# Antibody substitutions against a Burkholderiales phage tail assembly protein

Target, the phage tail assembly protein (possibly a single domain): MSEKVIKLSSPITAHGETLSELSLRVPTPADARKIKSLPYVMNADESVNLNVDVCAKYVELLAQIPPSSIEQLAMTDLNALCWEVAGFFMSSESGASTS

Starting Fv, with heavy (HC) and light (LC) chains each numbered sequentially: VH: QVQLVQSGAEVKKPGASVKVSCKASGFTGTNYLLHWVRQAPGQRLEWMGWIILDYGPRIYDAKFQGRVTITRDTSASTAYMELSSLRSEDTAVYYCARVRSGPTLKYVWGQGTLVTVSS VL: DIVMTQSPDSLAVSLGERATINCKSSQSLFDSRHQKNYLAWYQQKPGQPPKLLIYWASNRASGVPDRFSGSGSGTDFTLTISSLQAEDVAVYYCKQSYNGYTFGGGTKVEIK

Backbone model:
Amino acid sequence: MSEKVIKLSSPITAHGETLSELSLRVPTPADARKIKSLPYVMNADESVNLNVDVCAKYVELLAQIPPSSIEQLAMTDLNALCWEVAGFFMSSESGASTS
Amino acid sequence: QVQLVQSGAEVKKPGASVKVSCKASGFTGTNYLLHWVRQAPGQRLEWMGWIILDYGPRIYDAKFQGRVTITRDTSASTAYMELSSLRSEDTAVYYCARVRSGPTLKYVWGQGTLVTVSS
Amino acid sequence: DIVMTQSPDSLAVSLGERATINCKSSQSLFDSRHQKNYLAWYQQKPGQPPKLLIYWASNRASGVPDRFSGSGSGTDFTLTISSLQAEDVAVYYCKQSYNGYTFGGGTKVEIK
């Protein structure tokens, strides 16, 4: 609830340490104002597209890791992290996005 | 051709749990919402929640929060809805539904699963 | 929470005559980004799952006869069956998908 742990299929380095998981804290309205973009778009046909650049910025912020650590992620791990970030923003919303 | 096939009818006692499956086949496109909806006899349709993937977002209607769990196994193309602490008023037909991929908005519905809760 | 109110609760219409069903939402269903009203109409016959008739307020779903039409915007929406047929006896539901999902209470249409 206050933090979400995501296991990585391939480890990364951050701050001189090897990490096999990332802990994402729950974002705040201040985080959203800082990044100024939503990590996803929900389309009128109920499809969801991730904004990977924005998702990555949230992962950096919420896990407190540098951008160079993002570049080490396996693509499947990046995809999973992006969906977890998007999930923080999808409360009871469905069918429509008001960005 | 696209379809959603649900597990068979269930009869349960009050206080038990039920888990209904929904297997998808023939779909293309990614990252669409899959919904669970129920209808008690003579009542309106009630939305229960939606899910996208095995991980990430899943949303439940407040009425069911704390009793419903929606999960997905993407490798098996199957979604599940589990409802716990069953009551007689949970007797209903339970449906899964999602949009067929493509430019026009078209819902594909499962055939429905009757869950009967009786003592 | 968006409240969906259908009227009437039931409607008896002579074969070949017009049936009109109204649906009102407690807040606007118009998405200015996509220029869509997130309102759909469903037909449901006993023992069957709902069948989509109209999406985005006025778009007829594939395979739905021309006699079915949807109109309206914002908070007020109408489903019209221009010439009622015997096979149109069913319960009709509106559904909003702007914020969460909410179905209307249904309108039972009968031949009289």
């Amino acid at each position: 609830m206050s933090e979400k742990v995501i296991k990585l299929s391939s480890p990364i380095t951050a701050h001189g340490e090897t990490l096999s998981e990332l802990s994402l804290r729950v974002p705040t309205p201040a985080d959203a104002r800082k990044i100024k973009s939503l990590p996803y778009v929900m389309n009128a046909d109920e499809s969801v597209n991730l904004n990977v650049d924005v998702c990555a910025k949230y992962v950096e912020l919420l896990a407190q890791i540098p951008p160079s650590s993002i570049e080490q992620l396996a693509m499947t791990d990046l995809n999973a992290l992006c969906w977890e970030v998007a999930g923080f923003f999808m409360s009871s919303e469905s069918g429509a996005s008001t960005s | 051709q696209v379809q959603l096939v649900q597990s068979g009818a269930e009869v349960k006692k009050p206080g038990a749990s039920v888990k209904v499956s929904c297997k998808a086949s023939g779909f293309t496109g990614t990252n669409y919402l899959l919904h669970w909806v129920r209808q008690a006899p003579g009542q309106r349709l009630e939305w229960m929640g939606w899910i996208i993937l095995d991980y990430g977002p899943r949303i439940y209607d407040a009425k069911f929060q704390g009793r419903v769990t929606i999960t997905r196994d993407t490798s098996a193309s199957t979604a599940y809805m589990e409802l716990s602490s069953l009551r007689s008023e949970d007797t209903a037909v339970y449906y899964c539904a999602r949009v067929r991929s493509g430019p026009t908005l078209k819902y594909v519905w499962g055939q429905g699963t009757l869950v009967t809760v009786s003592s | 929470d968006i409240v969906m109110t259908q009227s009437p609760d039931s409607l008896a219409v002579s074969l070949g005559e017009r049936a009109t069903i109204n649906c009102k939402s407690s807040q606007s269903l118009f998405d200015s980004r996509h220029q869509k009203n997130y309102l759909a109409w469903y037909q449901q016959k006993p023992g069957q799952p709902p069948k989509l008739l109209i999406y985005w307020a006025s778009n007829r779903a594939s395979g739905v006869p021309d006699r079915f039409s949807g109109s309206g915007s914002g908070t007020d929406f109408t489903l019209t069956i221009s010439s009622l047929q015997a096979e149109d006896v069913a319960v009709y539901y509106c559904k909003q998908s702007y914020n969460g999902y909410t179905f209307g209470g249904g309108t039972k249409v009968e031949i009289k």

All structures here are models, and all binding effects were predicted from them rather than measured.

## The heavy-chain loops around target Trp83

The first design combined HC Asn31Gly and Ile52His, and it underperformed the starting antibody badly in silico. In CDR-H1, HC Asn31 had made a backbone hydrogen bond with target Val48 and touched Trp83. In CDR-H2, HC Ile52 had nestled against target Val48, Trp83 and Met90. The variant gave no reliable pose, but a polar histidine may suit that hydrophobic patch poorly, and glycine may loosen the loop.

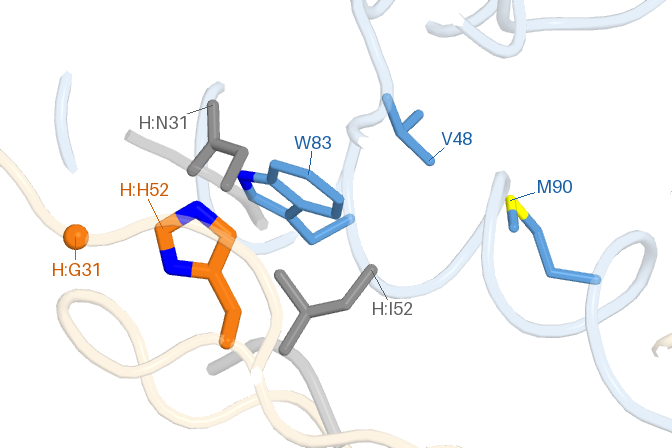
HC Ile52His and Asn31Gly by target Val48, Trp83 and Met90, with old side chains gray, new ones orange and target residues blue. These views use one predicted model apiece and draw its polar contacts as dashes; the text counts only contacts that most of the models share.

HC Gly56Ala with Tyr107Thr was predicted to bind far more weakly. The backbone of HC Gly56 had hydrogen-bonded to target Glu84, while HC Tyr107 in CDR-H3 had both bonded to and rested against target Glu46. No trustworthy complex emerged. Threonine is probably too short to replace that tyrosine, and alanine may strain a turn built around glycine.

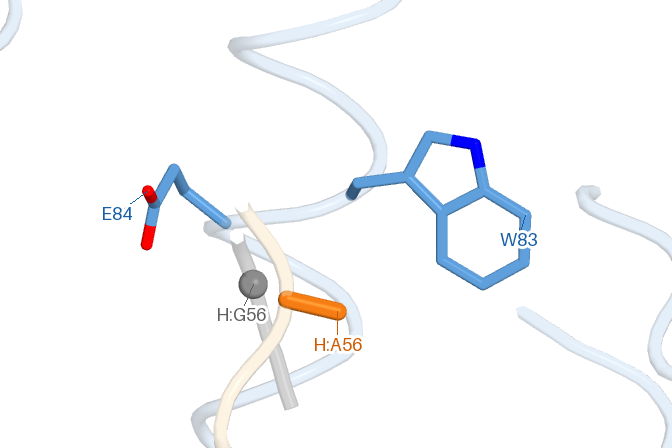
HC Gly56Ala, laid onto the earlier pose, near target Trp83 and Glu84.

HC Tyr32Leu plus Tyr55Phe also fell far behind the start in silico. HC Tyr32 had hydrogen-bonded to target Asp45 and touched Ser47, and HC Tyr55 had bonded to target Asn79 while lying against Ala80 and Trp83. Both hydroxyls were removed, but with the resulting pose uncertain, the cause stayed unclear.

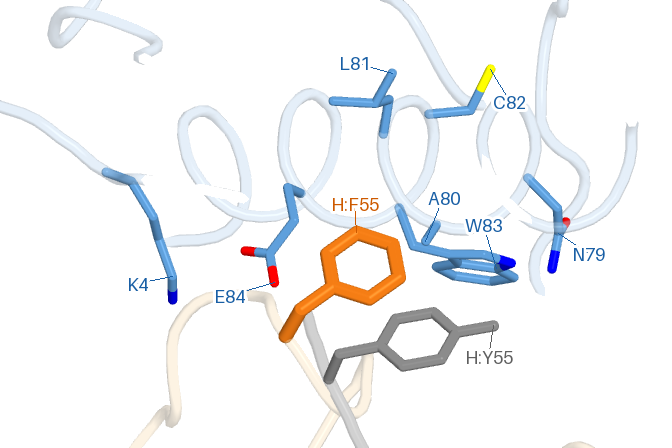
HC Tyr55Phe, laid onto the earlier pose, beside target residues including Asn79, Ala80 and Trp83.

With HC Ile52Val and Tyr55Lys, predicted binding was weaker. The pose moved, and the shorter HC Val52 kept target Trp83 but lost Val48 and Met90. HC Lys55 still lay along target Ala80 and Trp83, without the Asn79 bond. HC Leu53 also left Trp83, and an extra hydrogen bond from HC Asn31 to target Val48 apparently did not offset the thinner hydrophobic packing.

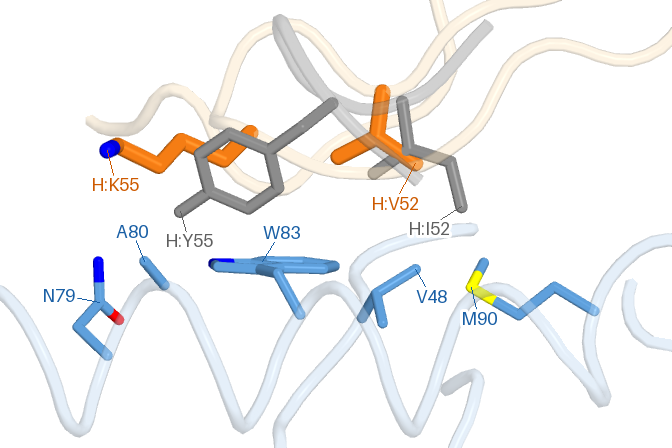
HC Tyr55Lys and Ile52Val, with the old binder laid onto the new pose, near target Val48, Asn79, Trp83 and Met90.

## The target's acidic turn and Ser92 loop

HC Tyr32Thr together with Ile59Phe outperformed the start by a wide margin in silico and became the current lead. HC Thr32 gave up the tyrosine's bond to target Asp45 and sat against Glu46 and Ser47. HC Phe59 touched only target Ser92, where isoleucine had also reached Met90 and Ser91.

The binder resettled, and the HC Arg58 backbone gained hydrogen bonds to target Ser91 and Ser92, while HC Asn31 added one to the target Val48 backbone. HC Tyr55 lost target Asn79 and Ala80, and HC Leu53 lost Trp83. The new backbone pairing plausibly outweighed those losses, though neither substitution can take sole credit.

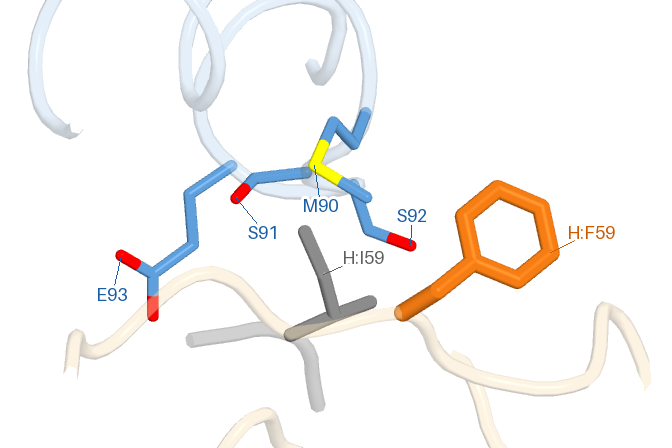
HC Ile59Phe beside target Met90, Ser91, Ser92 and Glu93.

Adding HC His35Lys and Val99Thr to this lead made predicted binding much weaker. Both original residues had met target Glu46, HC His35 through a hydrogen bond and HC Val99 through packing. No dependable pose was found. Lysine complements glutamate in charge, but perhaps could not reproduce the histidine's geometry.

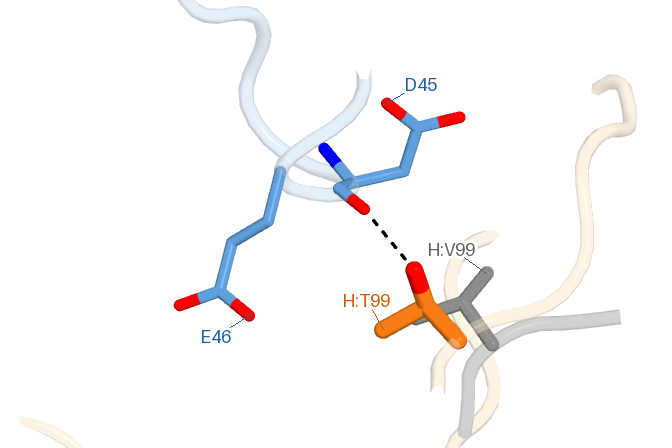
HC Val99Thr near target Asp45 and Glu46.

HC His35Phe with Leu105Phe heavily underperformed the current lead in silico, and it too lacked a credible pose. Phenylalanine cannot make the hydrogen bond from HC His35 to target Glu46, and a larger ring might crowd target Asp45, where HC Leu105 had rested.

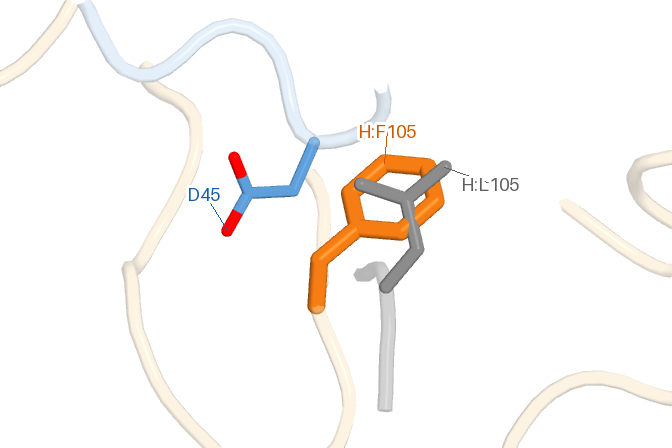
HC Leu105Phe, laid onto the earlier pose, next to target Asp45.

The pairing of HC Tyr55Leu and Phe59Leu was predicted to bind much more weakly. HC Leu55 only grazed target Glu84, abandoning the tyrosine's contact with Trp83, although HC Leu53 regained that tryptophan. HC Leu59 still touched target Ser92, but HC Asn31 lost its extra bond to target Val48. Flat aromatic rings may fill these sites better than leucine does.

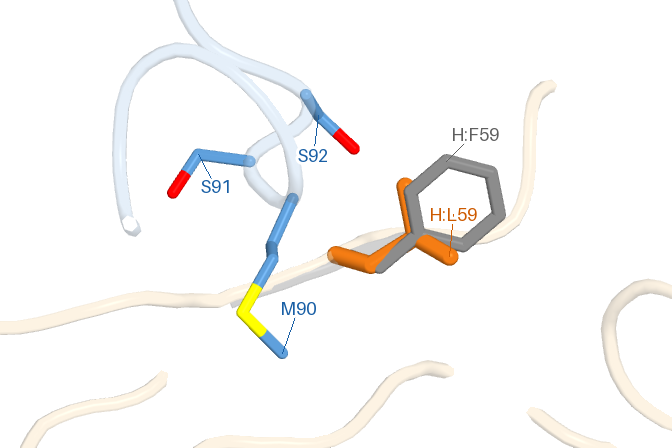
HC Phe59Leu beside target Met90, Ser91 and Ser92.

HC Thr32Val with LC Tyr101Gly performed about the same as the current lead in silico and was not kept. HC Val32 retained target Ser47 but not Glu46. In CDR-L3, glycine erased the hydrogen bond from LC Tyr101 to target Glu46, while LC Arg33 picked up target Val41. Neither lost hydroxyl seemed essential in this combination, and valine does closely match threonine's shape.

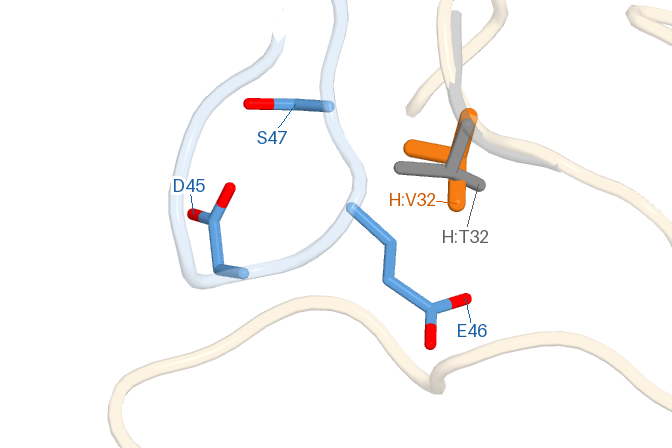
HC Thr32Val by target Asp45, Glu46 and Ser47.

Predicted binding weakened sharply with HC Arg58Leu and LC Lys36Glu. HC Leu58 lost the backbone bonds to target Ser91 and Ser92, and LC Glu36 lost the lysine's faint contact with target Ala44. The pose shifted, detaching HC Tyr60 from target Ser92 and LC Tyr38 from Ala44, despite new packing along target Asn43 to Asp45. Leucine can make the same backbone bonds as arginine, so the effect was probably indirect. Both substitutions also made the binder more negative against an acidic surface.

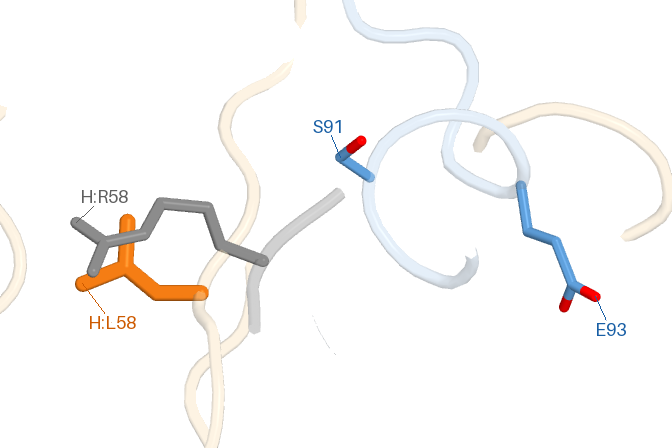
HC Arg58Leu near target Ser91 and Glu93.

HC Thr32Gln plus Phe59Ile trailed the current lead by a long way in silico. HC Gln32 kept target Glu46 and Ser47 and added a bond to the Asp45 backbone, while HC Ile59 moved from target Ser92 to Met90. In the altered pose, CDR-H3 gained some packing, but HC Arg58 and Tyr60 both lost their backbone bonds to target Ser92. That again suggested the Ser92 pairing was worth more than the contacts gained elsewhere.

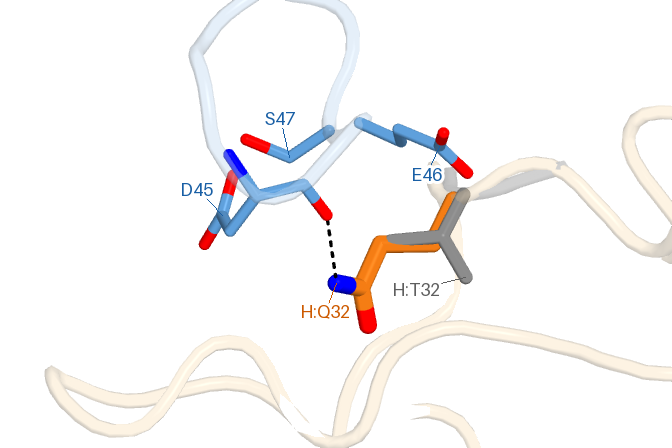
HC Thr32Gln beside target Asp45, Glu46 and Ser47.

## Both chains along target Val41 to Glu46

A design carrying HC Leu33Ile and LC Tyr38Phe was predicted to bind far more weakly. HC Ile33 kept target Met42 but exchanged leucine's packing on Glu46 for a backbone hydrogen bond. In CDR-L1, LC Phe38 did not hold the tyrosine's contact with target Ala44. Branching next to the backbone may make isoleucine a poorer fit here, though these modest changes hardly explain so large a drop.

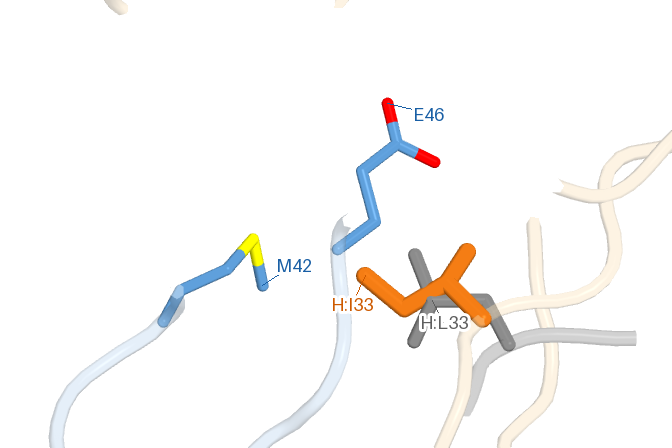
HC Leu33Ile against target Met42 and Glu46.

HC Thr32Lys and Tyr107Asn together underperformed severely in silico. Neither new residue held a stable contact, so the threonine's packing on target Glu46 and Ser47 and the tyrosine's bond to Glu46 disappeared. HC Asn31 lost its backbone pairing with target Val48, and HC Leu33 left Met42 and Glu46. New bonds from HC Gln65 to target Ser92 and HC Ser101 to Asp45 did not compensate. Once again, a lysine introduced near this acidic turn brought no evident benefit.

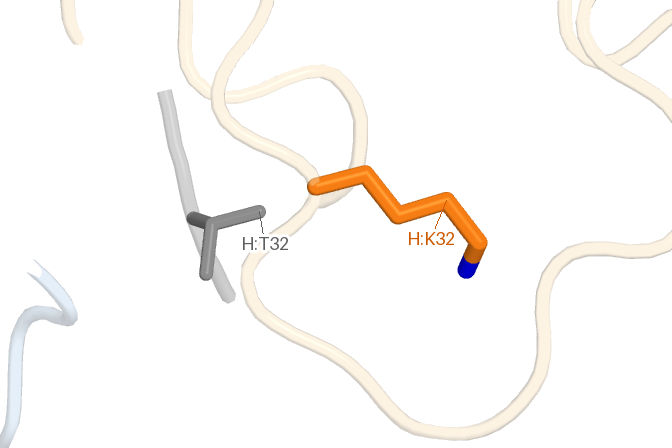
HC Thr32Lys, with the old binder laid onto the new pose and no target residue close enough to draw.

LC His34Trp with Tyr38Phe was predicted to bind more tightly and took over as the current lead. LC His34 had touched target Asn43 and Ala44, and the larger tryptophan kept both while reaching Val41. LC Phe38 stayed on target Ala44 this time, joined by LC Lys36. Broader nonpolar coverage by the indole is a likely explanation, although it was never tested alone. The result also showed that LC Phe38 could be tolerated, casting more suspicion on HC Ile33 in the earlier pairing.

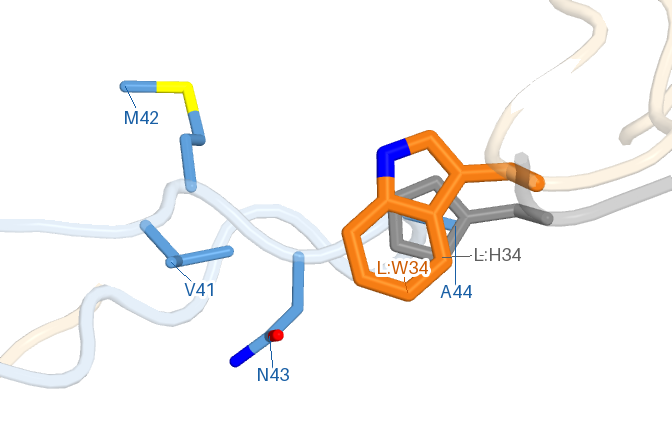
LC His34Trp along target Val41, Met42, Asn43 and Ala44.

On that background, HC Leu33Ile with LC Trp34Tyr gave much weaker predicted binding. HC Ile33 again kept target Met42 and lost the Glu46 packing. LC Tyr34 bonded to the target Met42 backbone and touched Asn43, but released Val41 and Ala44. As the pose shifted, LC Trp56 lost its bond to the target Ala44 backbone. The new polar contact seemed a poor trade for the lost packing.

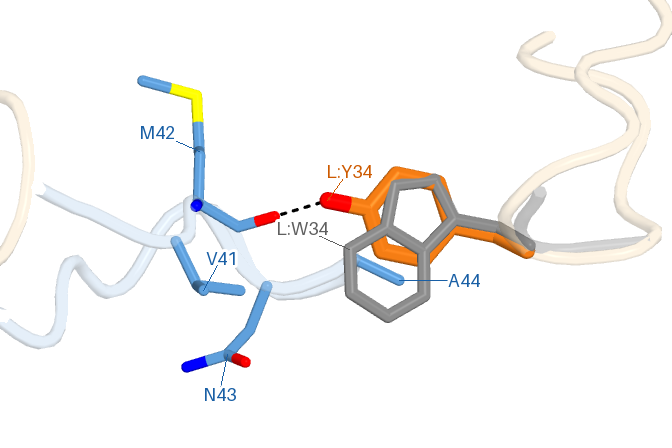
LC Trp34Tyr, with the old binder laid onto the new pose, by target Val41, Met42, Asn43 and Ala44.

## The whole interface

The best design carried HC Tyr32Thr and Ile59Phe with LC His34Trp and Tyr38Phe. It had a confidently modelled interface and was predicted to bind far more tightly than the start.

Its sequence: VH: QVQLVQSGAEVKKPGASVKVSCKASGFTGTNTLLHWVRQAPGQRLEWMGWIILDYGPRFYDAKFQGRVTITRDTSASTAYMELSSLRSEDTAVYYCARVRSGPTLKYVWGQGTLVTVSS VL: DIVMTQSPDSLAVSLGERATINCKSSQSLFDSRWQKNFLAWYQQKPGQPPKLLIYWASNRASGVPDRFSGSGSGTDFTLTISSLQAEDVAVYYCKQSYNGYTFGGGTKVEIK

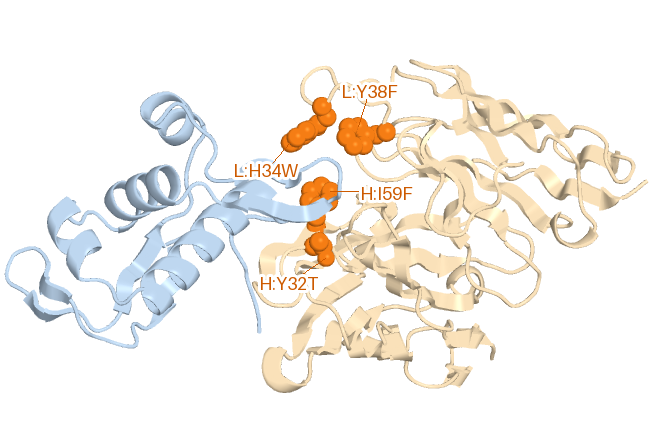
The final complex, with the target pale blue, the binder pale orange and side chains that differ from the start as orange spheres.

Since every design changed two residues, preferences at single positions remain inferences. Around target Glu46, the predictions favor hydrogen bonds from HC His35 and Tyr107, packing from HC Leu33 and Val99, and a small branched residue, threonine or valine, at HC 32. The neighbouring target Val41, Asn43 and Ala44 appear to suit a broad ring such as LC Trp34, with LC Phe38 alongside.

At target Val48, Trp83 and Met90, the models favor hydrophobic coverage from HC Ile52, Pro57 and Tyr55, with HC Asn31 pairing to the Val48 backbone. At target Ser91 and Ser92, they favor backbone bonds from HC Arg58 and Tyr60, with an aromatic HC Phe59 between them.

The predictions argue against isoleucine at HC 33, long side chains at HC 32, smaller or polar residues at HC 52, and lysines added merely to match the target's charge. An extra hydrogen bond was generally not favored when it came at the cost of packing or of the backbone pairing with target Ser92.